# Reading a predicted interface, edit by edit

The target is a PaaI family thioesterase from Alphaproteobacteria, and the binder is an antibody Fv with a heavy chain (HC) and a light chain (LC), each numbered sequentially.

Target sequence: MTPDLSPDASVTEAVPCGWERLPTEAFGNHVGPFWRPTDEGDCLCGFIADGRHGNKRDVVHGGMVATAFDIGLGHACWSAADRNPIVTVSLLIQYVDALRMGEFATVQTEIVRTTRSMVFVRGVMKVADRTIATADGVWKRLAPRAAS

Starting binder, the first parent sequence: VH: EVQLQESGPSLVKPSQTLSLTCSVTGDSIASGLWSWIRKFPGNKLEYMGYIVSGDVTAYHPSLKSRISITRDTSKNQYYLQLNSVTTEDTATYYCASYLMKVWGAGTTVTVSS VL: DIVLTQSPATLSVTPGDSVSLSCRASQSVRNMLHWYQQKSHESPRLLIKYATRLASGIPSRFSGSGSGTDFTLSINSVETEDFGMYFCQQDNNFPYTFGGGTKLEIK

The predicted pose of the binder on its target:
Amino acid sequence: MTPDLSPDASVTEAVPCGWERLPTEAFGNHVGPFWRPTDEGDCLCGFIADGRHGNKRDVVHGGMVATAFDIGLGHACWSAADRNPIVTVSLLIQYVDALRMGEFATVQTEIVRTTRSMVFVRGVMKVADRTIATADGVWKRLAPRAAS
Amino acid sequence: EVQLQESGPSLVKPSQTLSLTCSVTGDSIASGLWSWIRKFPGNKLEYMGYIVSGDVTAYHPSLKSRISITRDTSKNQYYLQLNSVTTEDTATYYCASYLMKVWGAGTTVTVSS
Amino acid sequence: DIVLTQSPATLSVTPGDSVSLSCRASQSVRNMLHWYQQKSHESPRLLIKYATRLASGIPSRFSGSGSGTDFTLSINSVETEDFGMYFCQQDNNFPYTFGGGTKLEIK
């Protein structure tokens, strides 16, 4: 008898109007969903903070802020790398203000430079006009896919 | 102290649009999650949807074709619009803050000819 | 949709009794289960968040337990102000859903 191989994929998601699911993997699915604007580029994503993300003070854990940056900046870097495999090399975060439960946080990404082997990126996390955190990151481009 | 207050008509005719206002004091609606809930005769509660910053909304699937939640941050108010109502939309309507921690007093809306 | 089934539908008690109210989910909602009280002519009030955490300003005679699919609200030594409706609610899955309620009434 095979074990239950379904992850907790039964979670039904509120789909924000004008946004669509940002594809994520295993860990990202546990803390997601993450959203991106319909018909926009790969440099903006968002998530709604809920009790899974919190600490005892109902403030989002710094580790979740870091996860959201890794996912958001990573997706933008993946797109900038012609959708080839990439890995996170570094992620430096300044935590500016608390992110609270029920807030919709957005990550805006700027591709700073793409080289043969690296993508350099910045991000800002906001709730409306309030800055939650900033990030600087580097992703490594893995070998390009074989020509199709 | 956060307070929410619903206002709007108590009687709406079938096929018309139901429009309600939630006025919020003691907190800003510019951030956070702001909800609409209704309670039908017989004590059945239904979560209708929410609005968050950036005017991002989510709606109950059964209402998606006829519901709209909007806000005016300068007035610190958010709104419910429900199109094409029927007698089955007769309910007490509540606005509520995140986690439904604070609720409005509720406003009863009857849909009848 | 996740169905929350509350039992009993009505519970008649004398002040001073201790009671337990049940809420069962049709599938796991982890700890994303909250309890509300609605007294006559009042709006709902949050009692318990995340299955077990007492909301601010709620008397300690209220407590919550459970996880996954089976949840309990307990009231130790019911007071006259406790009579009214009690609802469970989940926000693990959208649409968020409520139980049908338990009416706590004087015997």
């Amino acid at each position: 008898m095979t074990p239950d191989l379904s992850p907790d994929a039964s979670v039904t998601e509120a789909v924000p109007c004008g946004w669509e699911r940002l594809p994520t993997e295993a860990f990202g699915n546990h803390v997601g969903p993450f959203w991106r604007p319909t018909d926009e580029g790969d440099c903006l994503c968002g998530f709604i903070a809920d009790g899974r993300h919190g600490n005892k003070r109902d403030v989002v854990h710094g580790g979740m802020v870091a996860t959201a940056f890794d996912i958001g900046l990573g997706h933008a870097c993946w797109s900038a790398a012609d959708r080839n495999p990439i890995v996170t090399v570094s992620l430096l975060i300044q935590y500016v203000d608390a992110l609270r439960m029920g807030e919709f946080a957005t990550v805006q990404t700027e591709i700073v430079r793409t080289t043969r082997s690296m993508v350099f990126v910045r991000g800002v996390m906001k709730v409306a006009d309030r800055t939650i955190a900033t990030a600087d990151g580097v992703w490594k481009r893995l070998a390009p896919r074989a020509a199709s | 102290e956060v307070q929410l207050q619903e206002s709007g008509p108590s009687l709406v005719k079938p096929s018309q649009t139901l429009s309600l206002t939630c006025s919020v004091t003691g907190d800003s609606i510019a951030s956070g999650l702001w909800s609409w809930i209704r309670k039908f005769p017989g004590n059945k509660l239904e979560y209708m949807g929410y609005i968050v910053s950036g005017d991002v909304t989510a709606y109950h699937p059964s209402l998606k074709s006829r519901i709209s939640i909007t806000r005016d941050t300068s007035k610190n108010q958010y709104y419910l619009q429900l199109n094409s109502v029927t007698t089955e939309d007769t309910a007490t309507y509540y606005c509520a803050s995140y986690l439904m921690k604070v609720w409005g007093a509720g406003t009863t809306v009857t849909v009848s000819s | 949709d996740i169905v929350l089934t509350q039992s009993p539908a009505t519970l008649s008690v004398t002040p001073g009794d201790s009671v337990s109210l049940s809420c069962r989910a049709s599938q796991s909602v982890r700890n994303m289960l909250h309890w509300y009280q609605q007294k006559s002519h009042e709006s709902p009030r949050l009692l318990i968040k995340y299955a077990t955490r007492l909301a601010s300003g709620i008397p300690s005679r209220f407590s919550g337990s459970g996880s996954g699919t089976d949840f309990t609200l307990s009231i130790n030594s019911v007071e006259t102000e406790d009579f009214g409706m009690y609802f469970c609610q989940q926000d693990n899955n959208f649409p968020y859903t409520f139980g049908g309620g338990t009416k706590l009434e004087i015997k």

Every structure and every binding effect described here is computed; none has been measured in a laboratory.

## 1. HC A30G with LC R53M

Problem: Label the mutant carrying HC A30G and LC R53M as gain, loss or neutral with respect to predicted binding.

Solution: Neutral, by prediction; the parent sequence stays as it is. HC A30, in CDR-H1, only grazes the target's A128, and G30 makes no steady contact. LC R53, in CDR-L2, forms a salt bridge with the target's D58, which the uncharged M53 cannot do. Nearby, HC S31 gains packing against E103. The likely inference is that this salt bridge, at the edge of the contact area, contributes little that the rest of the interface cannot cover.

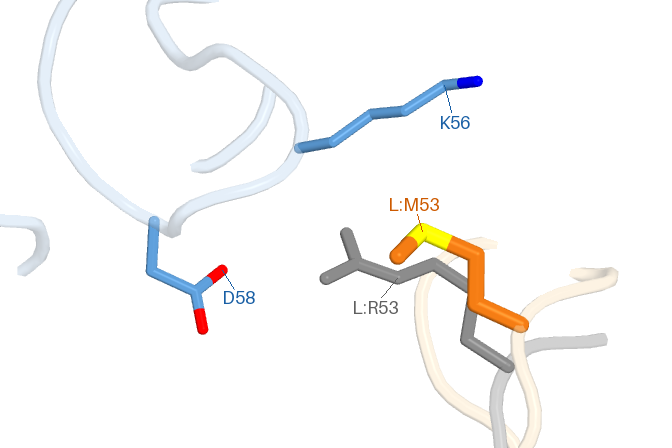
LC R53M beside K56 and D58 of the target, with the old side chain in gray, the new one in orange and the target's residues in blue. Each close-up shows one of several predicted models, with close polar atoms joined by dashes; the text counts only contacts that most of the models share.

## 2. HC A30T with HC S31Y

Problem: Is predicted binding impaired by HC A30T and HC S31Y, neighbours in CDR-H1?

Solution: Not at all; it is predicted to be enhanced, and by a large margin. Both edits are carried forward into a new parent sequence. S31 makes one hydrogen bond to the target's E103. Y31 gives that up, but packs against E103, V127, A128 and R130 and hydrogen-bonds to D129. T30 still only grazes A128, as A30 does. HC L33 also gains packing on I48, while two light-chain contacts disappear: the R53 salt bridge with D58 and the F94 backbone hydrogen bond with T12. A broad aromatic side chain with a polar hydroxyl plausibly suits this mixed patch better than a small serine, though the two edits are not tested apart.

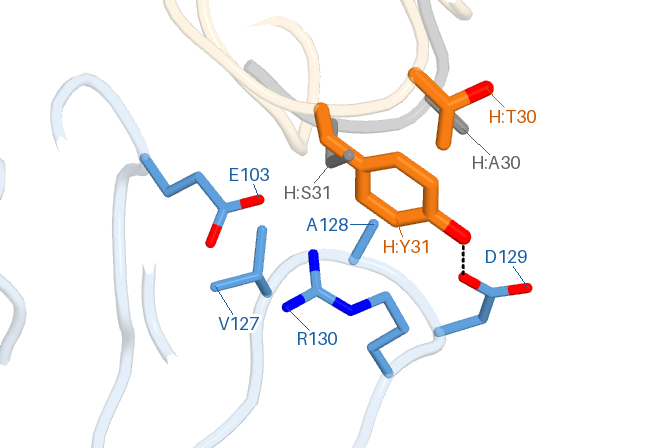
HC S31Y and A30T beside E103, V127, A128, D129 and R130 of the target.

## 3. HC Y50F with HC V56I

Problem: Is the mutant with HC Y50F and HC V56I, both in CDR-H2, going to bind the target worse?

Solution: Yes, worse, according to the prediction, so the parent sequence is kept. F50 still packs on the target's I48, as Y50 does. I56 keeps V56's packing on P16 and F104 but loses W19. Around them, HC L33 loses I48, HC S53 loses A128 and HC Y59 loses C17; HC A58 gains A14, and the light chain picks up minor contacts. The extra bulk of isoleucine may disturb a snug fit, but the contacts do not say which edit does the harm.

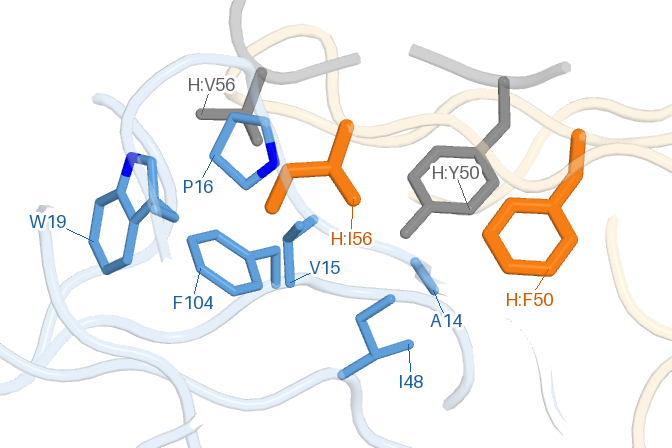
HC V56I and Y50F beside A14, V15, P16, W19, I48 and F104 of the target.

## 4. HC Y31N with HC L33T

Problem: Good or bad for predicted binding: HC Y31N together with HC L33T?

Solution: Bad, and the predicted loss is large; neither edit is kept. In the parent sequence, Y31 covers E103, V127, A128 and R130 and hydrogen-bonds to D129. L33 packs on I48 and G102, and its backbone pairs with that of G102. For the mutant, the model settles on no reliable arrangement, so individual lost contacts cannot be read off. Both edits replace a large side chain with a small polar one, which probably strips away packing at the centre of CDR-H1.

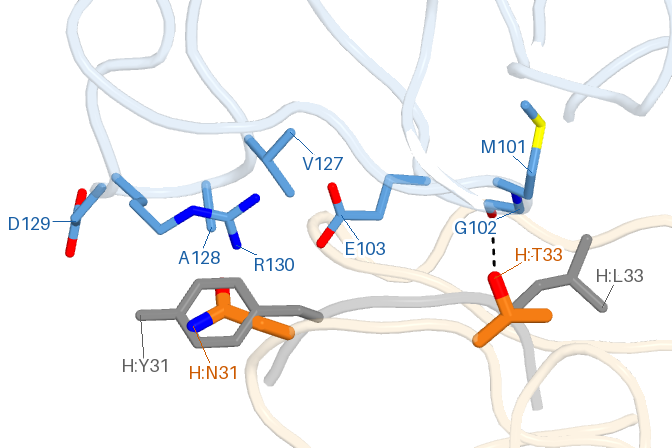
HC Y31N and L33T beside M101, G102, E103, V127, A128, D129 and R130 of the target.

## 5. HC S53Q with HC Y98W

Problem: How would you characterise the impact of HC S53Q and HC Y98W on the predicted bound state?

Solution: The bound state is predicted to be strongly destabilised, and the parent sequence stands. S53, in CDR-H2, hydrogen-bonds to the backbone of the target's F104 and packs on A128. Y98, in CDR-H3, packs on M101 and G102. No dependable new contacts are modelled for Q53 or W98. Both replacements are larger than the originals, so crowding is a reasonable suspicion, but the two are not separated.

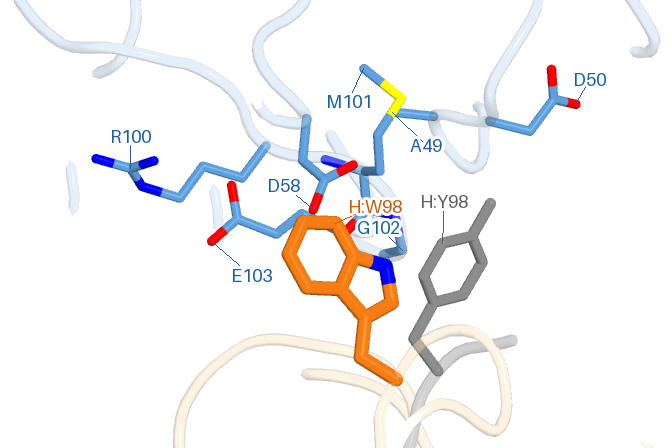
HC Y98W, laid onto the earlier design's pose, beside A49, D50, D58, R100, M101, G102 and E103 of the target.

## 6. HC T30R and K101R with LC R30Y and N31S

Problem: Do HC T30R, HC K101R, LC R30Y and LC N31S render the binder less effective at binding the target, as modelled?

Solution: Yes, far less effective by prediction; all four are dropped. HC T30 only grazes A128, while HC K101 in CDR-H3 and LC N31 in CDR-L1 have no steady contact to lose. LC R30, also in CDR-L1, does more: it hydrogen-bonds to the backbone of the target's H30 and packs along R52, despite the like charge there. That makes LC R30Y a candidate for the damage, but with four edits and an unsettled model, blame cannot be assigned.

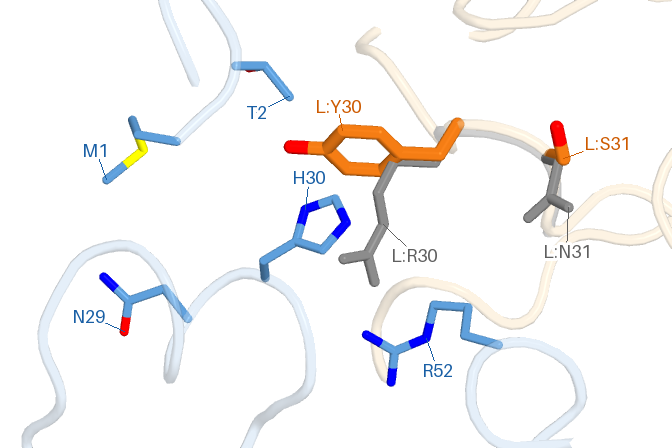
LC R30Y and N31S, laid onto the earlier design's pose, beside M1, T2, N29, H30 and R52 of the target.

## 7. HC Y50K with HC K101I

Problem: Label the mutant with HC Y50K and HC K101I as gain, loss or neutral with respect to predicted binding.

Solution: Loss, and a large one by prediction, so the parent sequence remains. Y50 in CDR-H2 packs on the target's I48, whereas K101 in CDR-H3 touches nothing steadily. The new residues have no trustworthy placement. A charged lysine is a poor partner for a greasy isoleucine, which probably counts against Y50K; the share due to K101I is unknown.

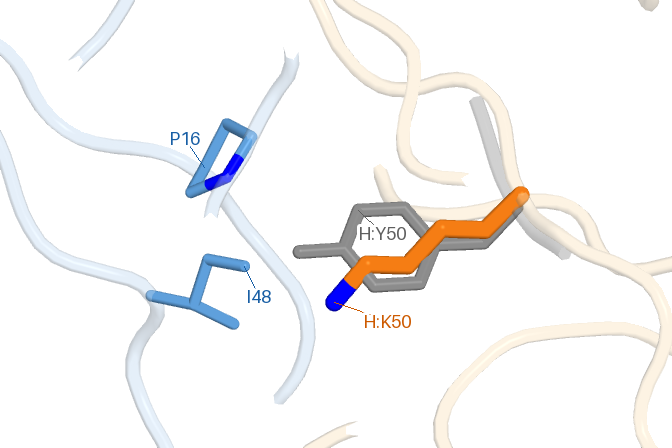
HC Y50K, laid onto the earlier design's pose, beside P16 and I48 of the target.

## 8. HC Y31K, V52W and T57L with LC F94W

Problem: Is predicted binding impaired by HC Y31K, HC V52W, HC T57L and LC F94W?

Solution: Yes, severely impaired by prediction; none of the four is retained. Y31 makes the broad CDR-H1 contact that ends in a hydrogen bond to D129. In CDR-H2, V52 packs on F104 and the backbone of T57 pairs with that of C17. In CDR-L3, LC F94 packs on A14. The model finds no convincing home for the replacements. Lysine lacks tyrosine's aromatic face, a plausible handicap, but four simultaneous changes hide the main cause.

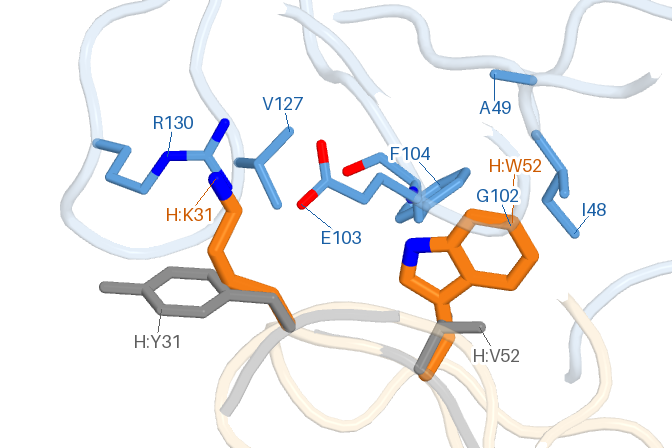
HC Y31K and V52W, laid onto the earlier design's pose, beside I48, A49, G102, E103, F104, V127 and R130 of the target.

## 9. HC T30S, Y31S, Y98F and K101E

Problem: Is the mutant with HC T30S, HC Y31S, HC Y98F and HC K101E going to bind the target worse?

Solution: Yes, much worse by prediction, and the parent sequence holds. T30 and K101 have little or nothing at stake. Y98 packs on M101 and G102, and Y31 on its wide patch from E103 to R130. The edited loops get no firm position. Y31S puts back the small serine of the starting binder, so lost packing there is a likely contributor, though not an isolated one.

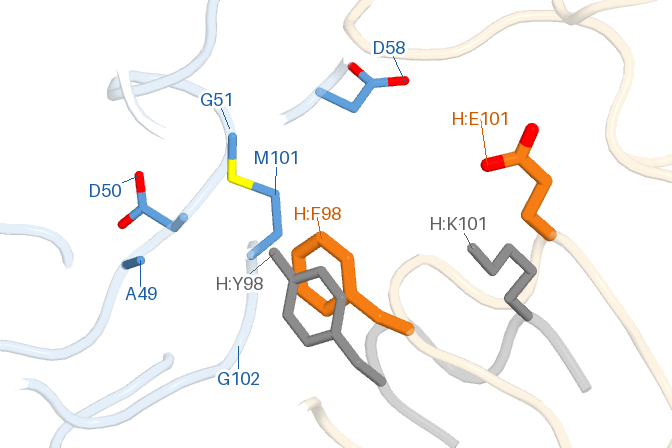
HC Y98F and K101E beside A49, D50, G51, D58, M101 and G102 of the target.

## 10. HC Y31H with LC S28I

Problem: Good or bad for predicted binding: HC Y31H with LC S28I?

Solution: Bad, with a large predicted loss; both edits are set aside. LC S28, in CDR-L1, merely brushes the target's D4, so little seems to depend on it. Y31 has far more to lose: packing on E103, V127, A128 and R130, plus the bond to D129. Histidine is aromatic and polar, yet smaller than tyrosine, and may not fill the same space. No reliable contacts are modelled to confirm this.

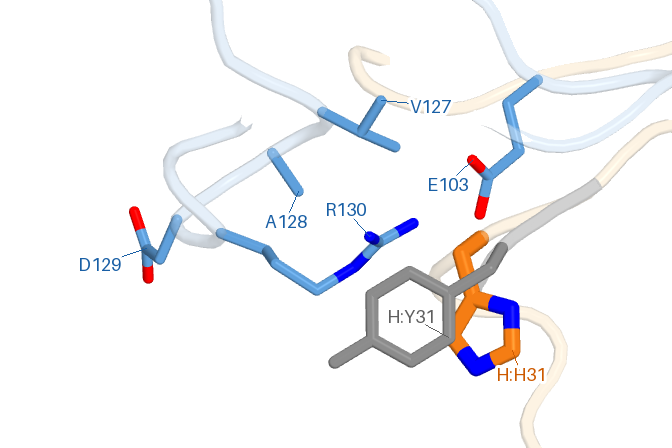
HC Y31H beside E103, V127, A128, D129 and R130 of the target.

## 11. HC Y31F and Y98F with LC N93D and P95I

Problem: How would you characterise the impact of HC Y31F, HC Y98F, LC N93D and LC P95I on the predicted bound state?

Solution: It is predicted to be strongly destabilised, leaving the parent sequence in place. Y31F keeps the aromatic ring but removes the hydroxyl, and so the means of hydrogen-bonding to D129. Y98F makes the same trade beside M101 and G102. In CDR-L3, LC N93 and P95 only skim V11 and A14. The missing hydroxyl at position 31 may matter, but the model's uncertainty and the three companion edits leave that open.

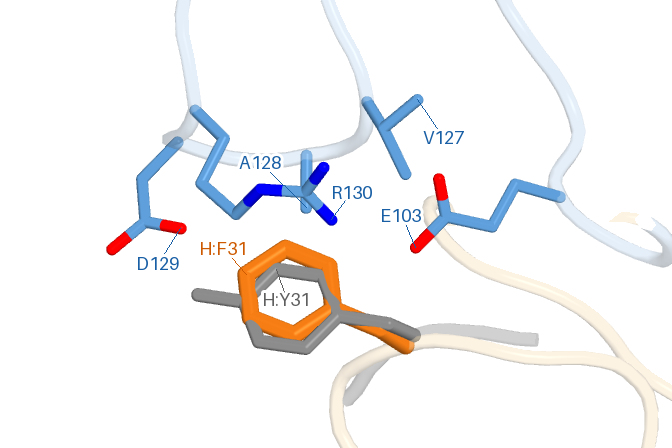
HC Y31F, laid onto the earlier design's pose, beside E103, V127, A128, D129 and R130 of the target.

## 12. HC G32N, V52L and Y98F with LC P95N

Problem: Do HC G32N, HC V52L, HC Y98F and LC P95N render the binder less effective at binding the target, as modelled?

Solution: No, more effective by prediction, and plainly so. All four edits are carried forward into a new parent sequence. N32 hydrogen-bonds to the backbone of M101 and packs on G102, where G32 only skims the surface. L52 reaches I48 as well as F104. F98 keeps M101 and G102 and adds D50. LC N95 hydrogen-bonds to the backbone of T12 and packs on it. LC R53 regains its salt bridge with D58, and LC N93 and F94 gain packing on P33. The costs are L33's packing on G102 and S53's contacts with F104 and A128. New polar and greasy contacts together plausibly outweigh these, with no single edit proven responsible.

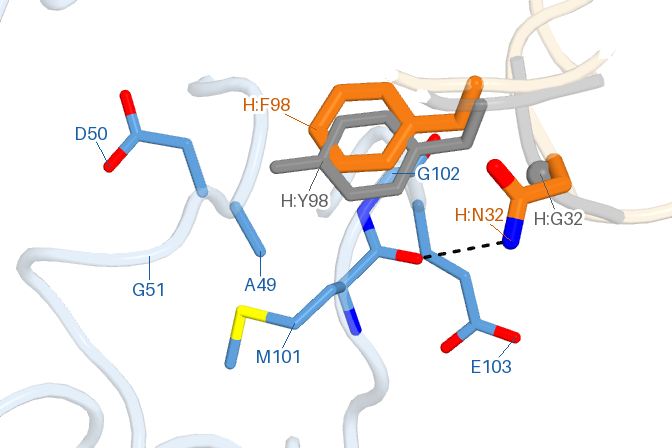
HC Y98F and G32N beside A49, D50, G51, M101, G102 and E103 of the target.

## 13. HC S53L with LC Q27Y, R30H and Y50T

Problem: Label the mutant with HC S53L, LC Q27Y, LC R30H and LC Y50T as gain, loss or neutral with respect to predicted binding.

Solution: Loss, again large by prediction, so the parent sequence is unchanged. HC S53 now sits only lightly near F104, V127 and A128, and LC Q27 has no steady contact. LC R30 packs on R52, while LC Y50 in CDR-L2 packs on G51 and hydrogen-bonds to its backbone. Threonine is much smaller than tyrosine and may not reach as well, but the unsettled model cannot single out Y50T.

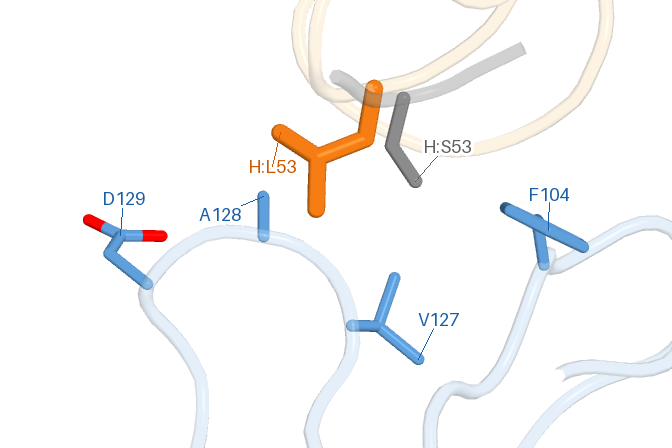
HC S53L, laid onto the earlier design's pose, beside F104, V127, A128 and D129 of the target.

## 14. HC Y31W with HC V56Y

Problem: Is predicted binding impaired by HC Y31W and HC V56Y?

Solution: Yes, badly impaired by prediction; the parent sequence survives. Y31 has its broad patch and its bond to D129, and V56 packs on P16, W19 and F104. Both replacements are bulkier, and neither is placed with confidence. Excess size is the simplest inference, shared between two edits that are never tried separately.

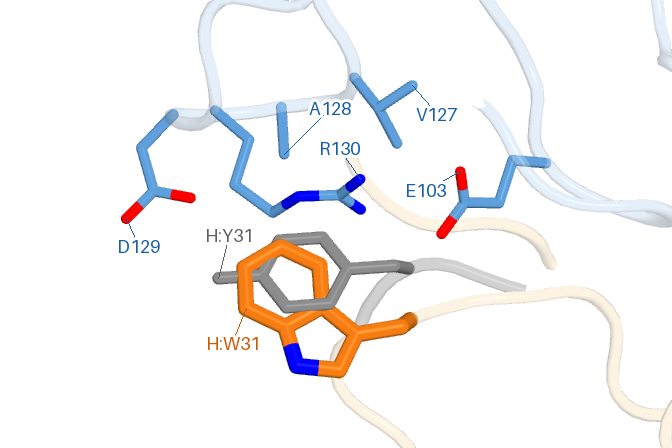
HC Y31W, laid onto the earlier design's pose, beside E103, V127, A128, D129 and R130 of the target.

## 15. LC Y50F with LC N95F

Problem: Is the mutant with LC Y50F and LC N95F going to bind the target worse?

Solution: Yes, much worse by prediction, and neither edit is kept. F50 still packs on G51 but loses the hydrogen bond to its backbone. F95 loses the one to the backbone of T12, and packs on A14 instead. Elsewhere, HC Y31 loses R130, HC L33 loses I48 and LC F94 loses P33. Phenylalanine's side chain cannot hydrogen-bond, so two polar links vanish together, a likely part of the loss.

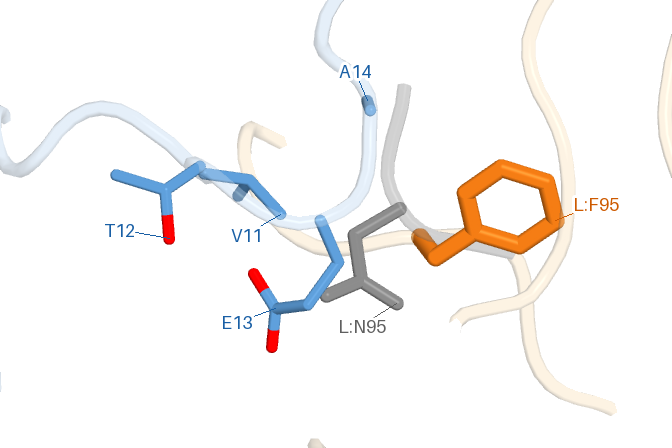
LC N95F beside V11, T12, E13 and A14 of the target.

## The sequence that remains

The best design overall is the mutant from problem 12, predicted to bind far better than the starting binder. It carries HC A30T, S31Y, G32N, V52L and Y98F, with LC P95N.

Final binder: VH: EVQLQESGPSLVKPSQTLSLTCSVTGDSITYNLWSWIRKFPGNKLEYMGYILSGDVTAYHPSLKSRISITRDTSKNQYYLQLNSVTTEDTATYYCASFLMKVWGAGTTVTVSS VL: DIVLTQSPATLSVTPGDSVSLSCRASQSVRNMLHWYQQKSHESPRLLIKYATRLASGIPSRFSGSGSGTDFTLSINSVETEDFGMYFCQQDNNFNYTFGGGTKLEIK

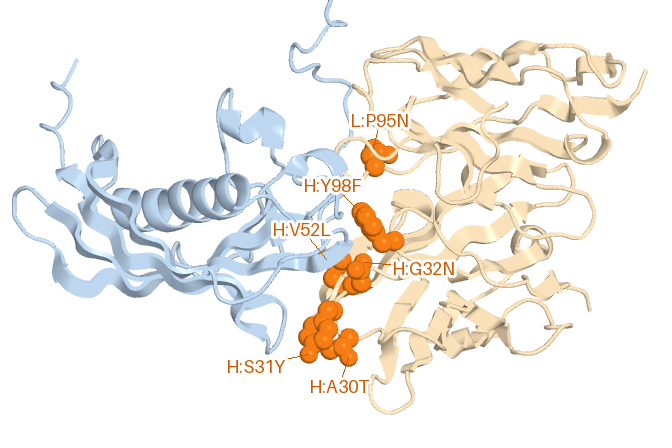
The whole final complex, with the target in pale blue, the binder in pale orange and the side chains that differ from the start as orange spheres.

## What this target wants from a binder

The predictions favor a tyrosine at HC 31, facing E103, V127, A128, D129 and R130. Asparagine, lysine, serine, histidine, phenylalanine and tryptophan all appear in mutants predicted to be far worse, though always with other edits. Beside it, they favor asparagine at HC 32 and a greasy leucine at HC 33.

In CDR-H2, they favor modest greasy side chains: leucine at 52 and valine at 56, against I48, P16, W19 and F104. Larger residues at either position accompany losses, except for V52L itself. Tyrosine at HC 50 is best left alone, and serine at 53 is safer than glutamine or leucine, although its own contacts prove dispensable. At HC 98, phenylalanine works in the best design but also appears in two failures, so its value depends on context.

On the light chain, the predictions favor side chains that can hydrogen-bond to the target's backbone: tyrosine at 50 and asparagine at 95. Arginine at 30 looks worth keeping, while the salt bridge from R53 to D58 seems optional.

What to avoid is swapping these central residues for much smaller, much bulkier or mismatched ones. Because every mutant combines edits, each of these lessons is a lead to test singly, not a settled rule.